Substitutions in a minibinder against a putative pre-16S rRNA nuclease

The target is the putative pre-16S rRNA nuclease of Neisseria meningitidis serogroup B.

Target sequence: MHKIPKGTALAFDFGEARIGVAQGDAELGLSHPLSTVTGGSNDEKFAAIAKLVQEWQPRYFVVGLPVHTDGTKHEMTHLSRKFGRRLNGRFNLPVYWVDERLSSVYAESLLSEAQVFGKKRKSVLDQVAAQAILHGFFEGGPAECFNGREG

Starting binder: SKEDEELKREIREYIKETEEIIKELKKFMRENGYYGSNNMVKEYEEKFEYLKEKFRKGGDLRLLALAAKMLKSGFKWIFNLAKEVVEEEQ

The two are predicted to dock like this:
């Protein structure tokens, strides 16, 4: 288990088309789904994220790291790592990558409930996935931190 | 202090706005027979009552203001979801 940083976090379920966003604070015991970031370009996506950063003043980011068990392609793993490094570069805040296999009973319950709506509302599913990622981080699941190695 | 009074005012406003959102959300849920968010509403209400108690007891005003803002945002998210679900079921 690791110490959870103080302050608000923004958590991301990264996808190329849509990025689910959740927020929370471990000390307050609060987390909830927030919004979905879309856009054709990285600049559009990061402009939307900048608005969230301005509003919520997070102290760090949490990014889900998809992991496959069968040794097939890990392209989303690489893209999620790249996304987290861009977050650090744009906002100068620490980033934690969380193994998405943090499937606690609670996180699975959140995602199962969201899939009832997810057939009709893909953005809701993405946002709840980000909430589950953040919840797993708050429970002390495995995480890799990046803060520009110099910092 | 002046900063403390500004934070208290901010917290009171978030509490007032959140109470209005909860009232409207519950009315909407009742009128439309929507039950999909009951557990989340209950959980958030419990945290909201705890926030109000900590505010009365003089807790850390900066943390309380953040918590109040987050709870308001959470109830708004629940309400928006409920509206979207009800719209599609029609």
């Amino acid at each position: 288990m690791h110490k959870i940083p103080k302050g608000t976090a923004l958590a991301f379920d990264f996808g190329e088309a849509r990025i689910g966003v959740a927020q929370g604070d471990a000390e307050l015991g609060l987390s909830h789904p927030l919004s979905t970031v879309t856009g054709g370009s990285n600049d559009e996506k990061f402009a939307a994220i900048a608005k969230l950063v301005q509003e919520w003043q997070p102290r760090y980011f949490v990014v889900g790291l998809p992991v496959h068990t069968d040794g097939t392609k890990h392209e989303m793993t690489h893209l999620s790592r790249k996304f987290g490094r861009r977050l650090n570069g744009r906002f100068n805040l620490p980033v934690y990558w969380v193994d998405e296999r943090l499937s606690s009973v609670y996180a699975e319950s959140l995602l199962s409930e969201a899939q009832v709506f997810g057939k009709k509302r893909k953005s809701v599913l993405d946002q709840v996935a980000a909430q589950a990622i953040l919840h797993g981080f708050f429970e002390g699941g495995p995480a890799e931190c990046f803060n520009g190695r110099e910092g | 202090s002046k900063e403390d009074e500004e934070l208290k005012r901010e917290i009171r406003e978030y509490i007032k706005e959140t109470e209005e959102i909860i009232k409207e959300l519950k009315k909407f849920m009742r009128e439309n027979g929507y039950y999909g968010s009951n557990n989340m509403v209950k959980e958030y209400e419990e945290k909201f009552e705890y926030l109000k108690e900590k505010f009365r007891k003089g807790g850390d005003l900066r943390l309380l203001a953040l918590a109040a803002k987050m709870l308001k945002s959470g109830f708004k998210w629940i309400f928006n979801l409920a509206k979207e679900v009800v719209e599609e079921e029609q």

All structures and binding outcomes here are computed predictions, with no measurements behind them.

1. Y44I replaces a tyrosine in the binder's helix 2 that lies against target H32 and hydrogen-bonds to the backbone of target S31. The candidate is predicted to bind better than the starting design and becomes the reference, on which further substitutions are made and judged. I44 keeps the H32 contact without the hydrogen bond, while binder L81 gains a contact with target F117. Nonpolar packing may matter more here than the hydroxyl does.

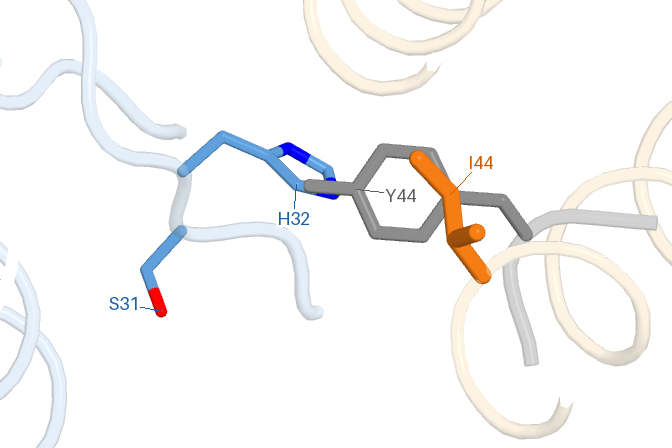
Y44I beside target S31 and H32, with the old side chain in gray, the new one in orange and target residues in blue. Here and below, any dashes link polar atoms that lie close in one sampled model; the text goes by what most predictions agree on, which may be fewer bonds.

2. M70S+W77F alters two residues in helix 3. M70 rests against target T8, Q23, G24, D25, L30 and W56, while W77 contacts target P33, V124 and V128 and hydrogen-bonds to Q127. The pair is predicted to be severely damaging and is dropped. The binder cannot be placed reliably, so its new contacts are unknown. Shrinking both side chains probably removes much of the packing, though their effects cannot be separated.

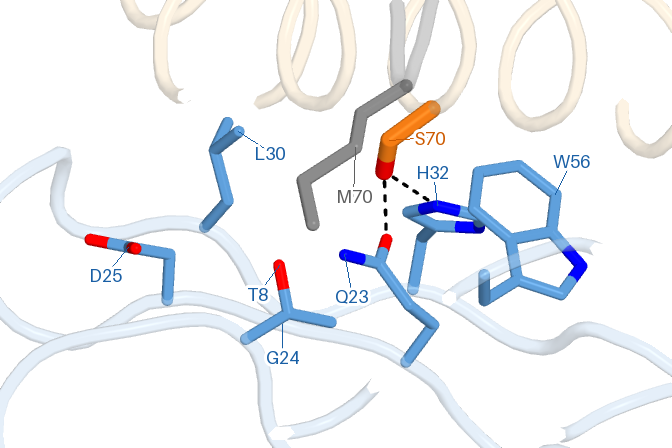
M70S among target T8, Q23, G24, D25, L30, H32 and W56.

3. A67G removes a helix 3 methyl group that sits against target L28. This is predicted to be beneficial, and the reference now carries Y44I+A67G. G67 only grazes target L28 and L30. Glycine usually costs helix stability, so there may be a compensating advantage in leaving room for these leucines, but the contacts offer no clear explanation.

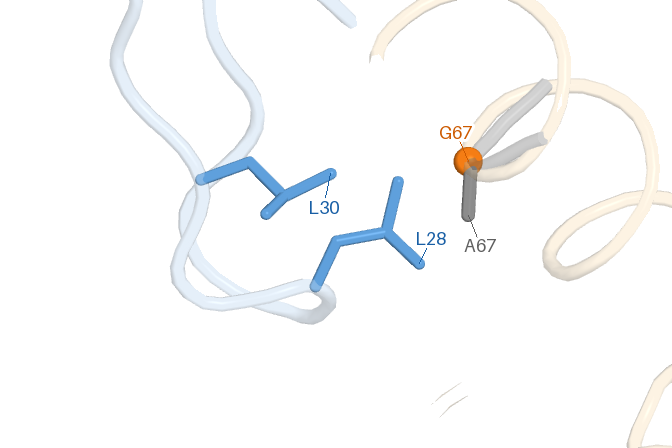
A67G next to target L28 and L30.

4. S37V+Y50E changes a loop serine that brushes target F117 and a helix 2 tyrosine with no lasting target contact. The combination is predicted to be advantageous, and both substitutions join the reference. V37 lightly touches target A114, and E50 still has no steady partner. Binder Y34 now lies against target A114 and hydrogen-bonds to its backbone, and binder N39 hydrogen-bonds to target E113, while binder L81 and V85 lose target F117. A better-seated loop could explain the gain, although neither substitution can be credited alone.

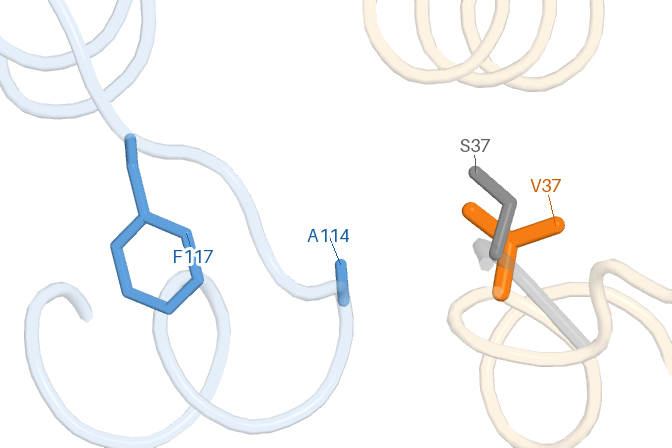
S37V with target A114 and F117.

5. L71D+L81F replaces two helix 3 leucines, the first touching target L30 and the second target V116 and V124. The candidate is predicted to bind far worse, so the reference stands. D71 makes only glancing contact with target L30 and H32, and F81 trades V116 for F117. Binder Y34 and K47 also lose their hydrogen bonds to the target backbone. A carboxylate beside a leucine is a plausible cost, but the bulkier ring at 81 may contribute too.

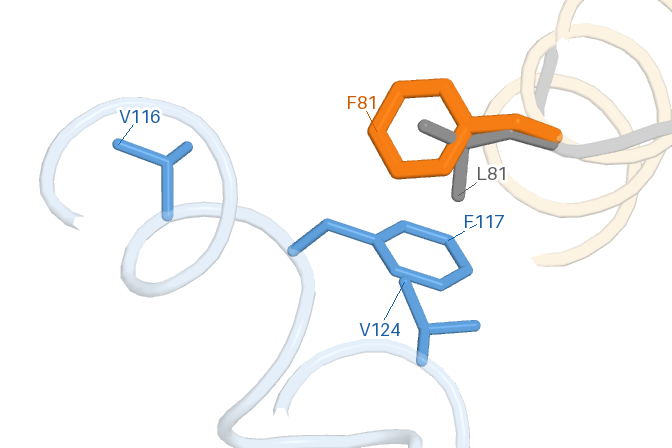
L81F near target V116, F117 and V124.

6. K69M+E88L removes two charges from helix 3. K69 lies against target W56 and holds target E55 through a salt bridge and a hydrogen bond to its backbone, whereas E88 just grazes target F117. The pair is predicted to be deleterious and is not kept. M69 retains W56 but loses both links to E55, L88 meets target K120, and binder Y34 lets go of target A114. Losing the lysine's amino group may be the cost, though this candidate does not isolate it.

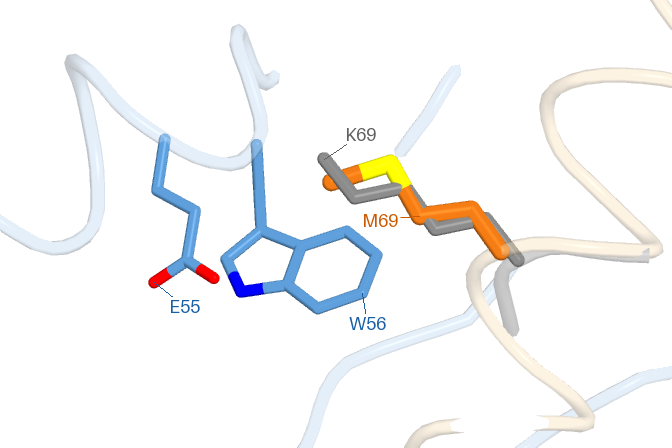
K69M beside target E55 and W56.

7. Y34D+K69F exchanges the loop tyrosine that holds target A114, along with the lysine that engages target E55 and W56. Binding is predicted to be worse, leaving the reference in place. D34 has no stable target contact, F69 touches only W56, and binder N39 loses its hydrogen bond to target E113. Polar links disappear at two separate sites, and either loss could account for the result.

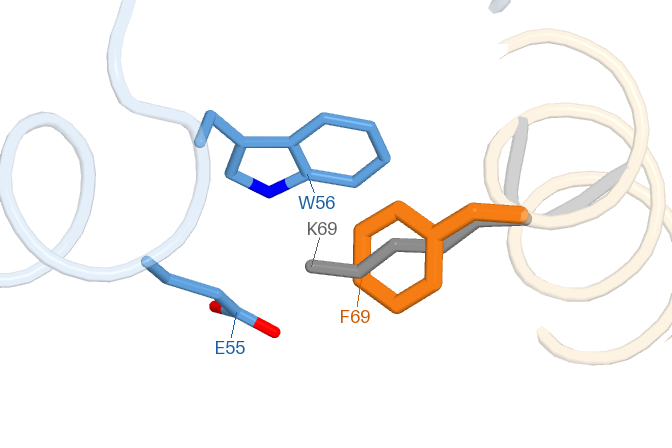
K69F beside target E55 and W56.

8. L71K puts a lysine in place of the helix 3 leucine that contacts target L30. It is predicted to be damaging and is set aside. K71 still reaches L30, but binder Y34 and N39 lose their hydrogen bonds to target A114 and E113. The likely reading, consistent with the aspartate in candidate 5, is that this nonpolar spot accommodates charge poorly.

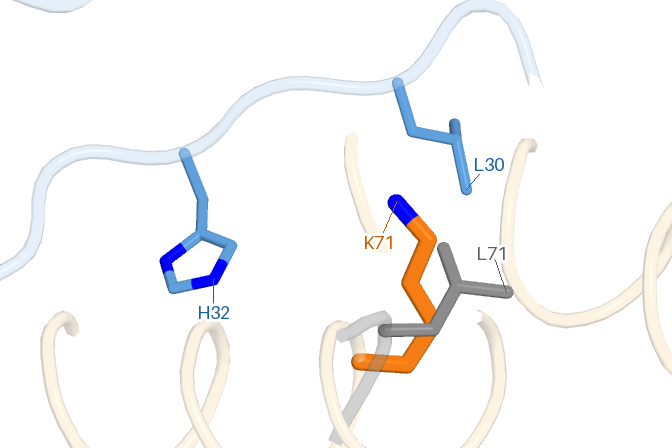
L71K with target L30 and H32.

9. K16R swaps one basic residue for another in helix 1, where the lysine has no persistent contact with the target. The substitution is predicted to be neutral, and the reference is unchanged. R16 also stays off the interface, and keeping the charge at such a site would be expected to matter little.

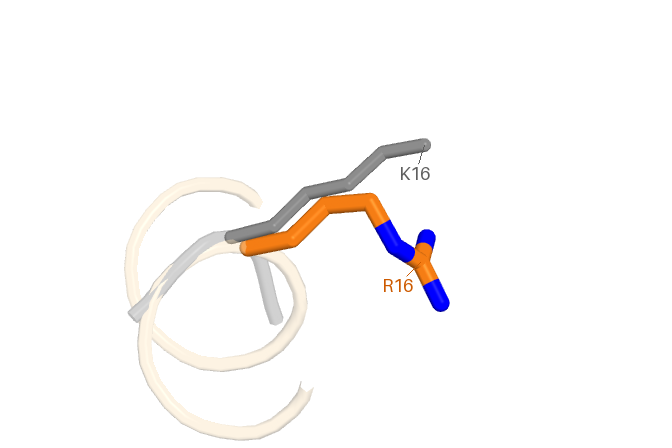
K16R, with no target residue close enough to be drawn.

10. K69R returns to the helix 3 lysine that pairs with target E55 and leans on target W56. Arginine is predicted to be tolerated, with no gain, so lysine stays. R69 keeps the W56 contact and the hydrogen bond to the E55 backbone, and packs against E55 in place of the salt bridge. Together with candidates 6 and 7, this suggests that a long hydrogen-bond donor matters more than the salt bridge itself.

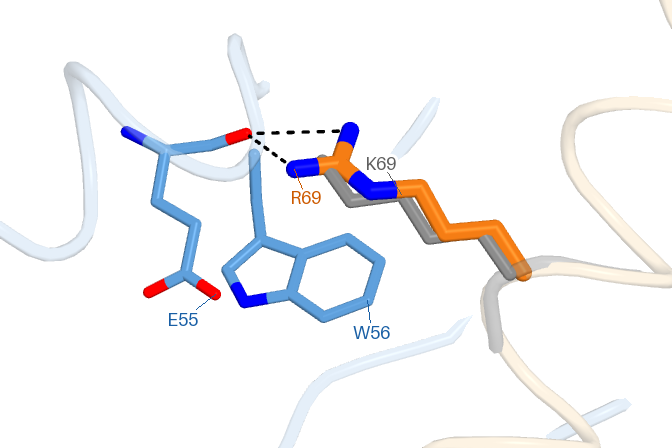
K69R beside target E55 and W56.

11. E84N shortens and neutralizes a helix 3 glutamate that only skims target K120. Predicted binding is about the same, and the substitution is not carried forward. N84 skims K120 just as lightly, so the opposite charges were probably contributing little.

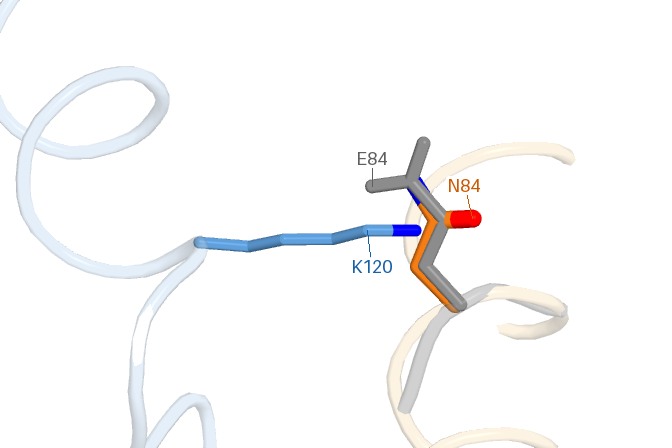
E84N near target K120.

12. E89D trims a glutamate at the end of helix 3 that makes marginal contact with target Q115. The change is predicted to be neutral, and the reference keeps E89. D89 has no steady contact with the target, but there was apparently little to lose at this edge.

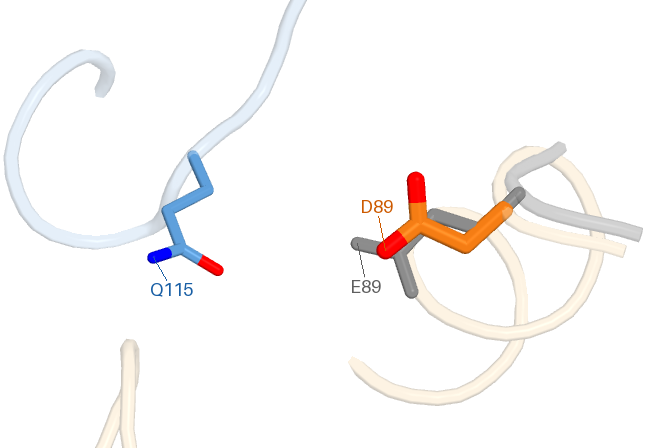
E89D near target Q115.

13. G67M+M70E changes neighboring turns of helix 3. G67 sits lightly by target L28 and L30, and M70 covers target T8, Q23, G24, D25 and L30. This candidate is predicted to bind worse and is discarded. M67 packs against L28, while E70 touches target Q23, L30 and W56 and brings its negative charge close to D25. Binder K69 also loses its salt bridge. Crowding at 67 and repulsion at 70 are both plausible causes.

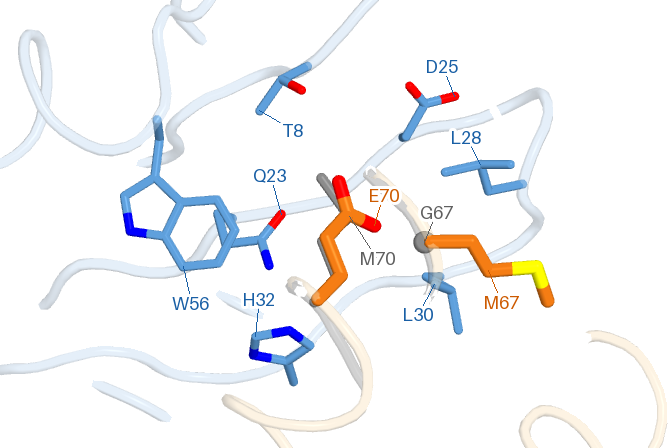
G67M+M70E with target T8, Q23, D25, L28, L30, H32 and W56.

14. M70E alone replaces the methionine covering that same target patch, with G67 left in place. It is predicted to be tolerated, though the reference retains methionine. E70 still sits near target D25, but it hydrogen-bonds to target T8, makes backbone hydrogen bonds with Q23 and H32, and packs against Q23 and G24. These polar links may offset the repulsion and lost packing. The comparison points to G67M as the liability in candidate 13, at least alongside E70.

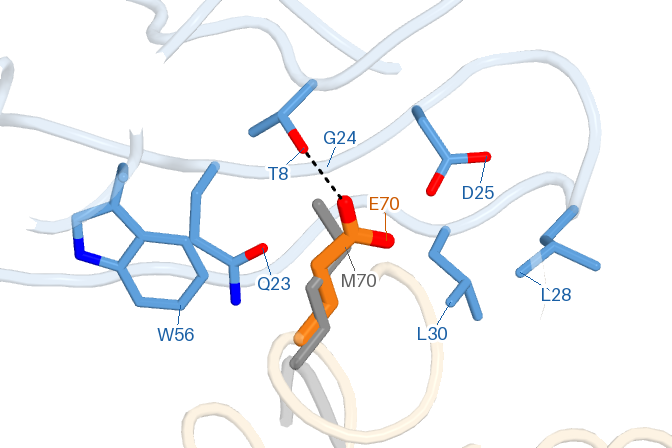
M70E among target T8, Q23, G24, D25, L28, L30 and W56.

15. W77I replaces the helix 3 tryptophan that, in the current reference, spans target P33, L34, V124 and V128 and hydrogen-bonds to Q127. The substitution is predicted to be strongly deleterious, and W77 stays. Of those partners, I77 reaches only P33. Hydrophobicity alone seems insufficient: the indole is broad enough to bridge a target strand and helix, and it supplies an NH donor that isoleucine lacks.

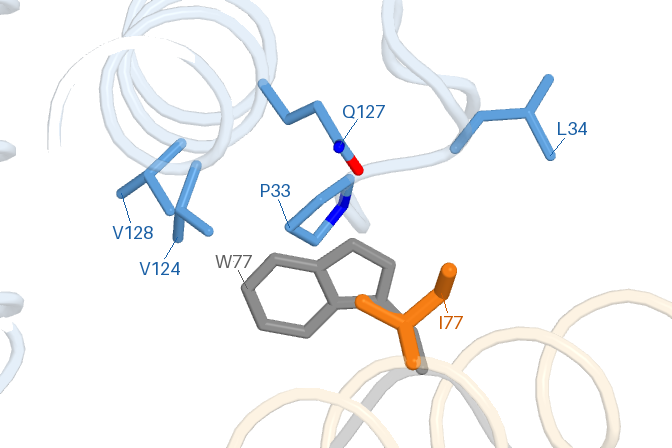
W77I with target P33, L34, V124, Q127 and V128.

16. M40I+W77F changes a helix 2 methionine that touches target L110, together with the same bridging tryptophan. Predicted binding is far worse, and neither substitution is kept. I40 preserves the L110 contact, whereas F77 holds only target P33. Although M40I is not tested alone, the resemblance to candidate 15 suggests that a smaller aromatic ring cannot stand in for the indole, which also fits candidate 2.

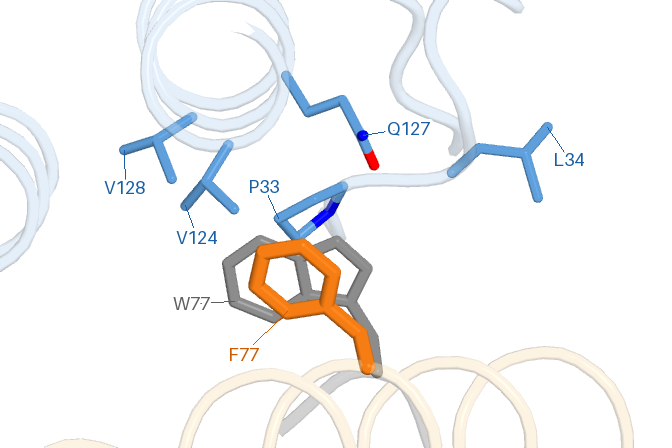
W77F with target P33, L34, V124, Q127 and V128.

17. E84Q converts the helix 3 glutamate that skims target K120 into an amide of the same length. This is predicted to be neutral, so the reference holds. Q84 packs more fully against K120, while binder K69 loses its salt bridge to target E55. As with asparagine, the charge at 84 appears dispensable.

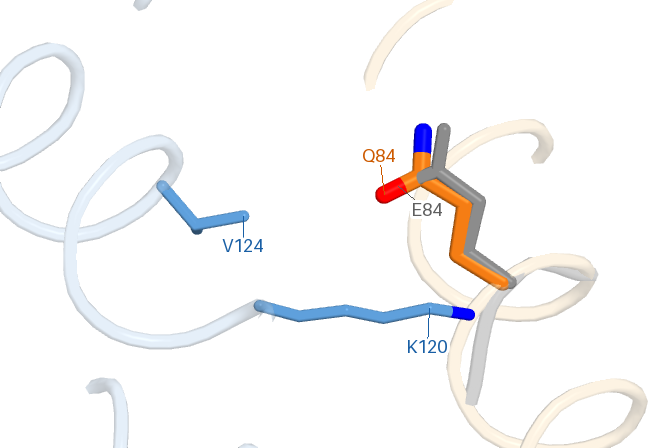
E84Q near target K120 and V124.

The best design overall is candidate 4, which carries S37V+Y44I+Y50E+A67G and is predicted to bind far better than the starting design.

Final sequence: SKEDEELKREIREYIKETEEIIKELKKFMRENGYYGVNNMVKEIEEKFEELKEKFRKGGDLRLLALGAKMLKSGFKWIFNLAKEVVEEEQ

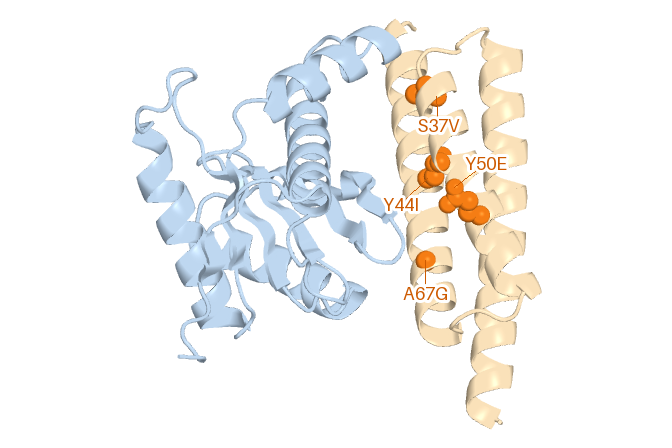
The final complex, with the target in pale blue, the binder in pale orange and side chains that differ from the start as orange spheres.

The predictions favor a binder whose helix 3 carries most of the interface. The clearest preference is tryptophan at 77, covering target P33, L34, V124 and V128 while hydrogen-bonding to Q127. Around target L28 and L30, they favor glycine at binder position 67 and a nonpolar residue such as leucine at 71. Position 69 appears to suit lysine or arginine, which can lie against target W56 and reach the backbone of E55. Position 70 accepts either methionine's packing or glutamate's hydrogen bonds.

Outside that helix, isoleucine is favored over tyrosine at 44, against target H32. The best design also engages target A114 and E113 through binder Y34 and N39, contacts that arrive with S37V+Y50E. Binder positions 16, 84 and 89 tolerate the conservative changes tried. The predictions argue against a smaller side chain at 77 and charge at 71 and, less certainly because the evidence comes from paired substitutions, against bulk at 67 or losing the hydrogen-bond donors at 34 and 69.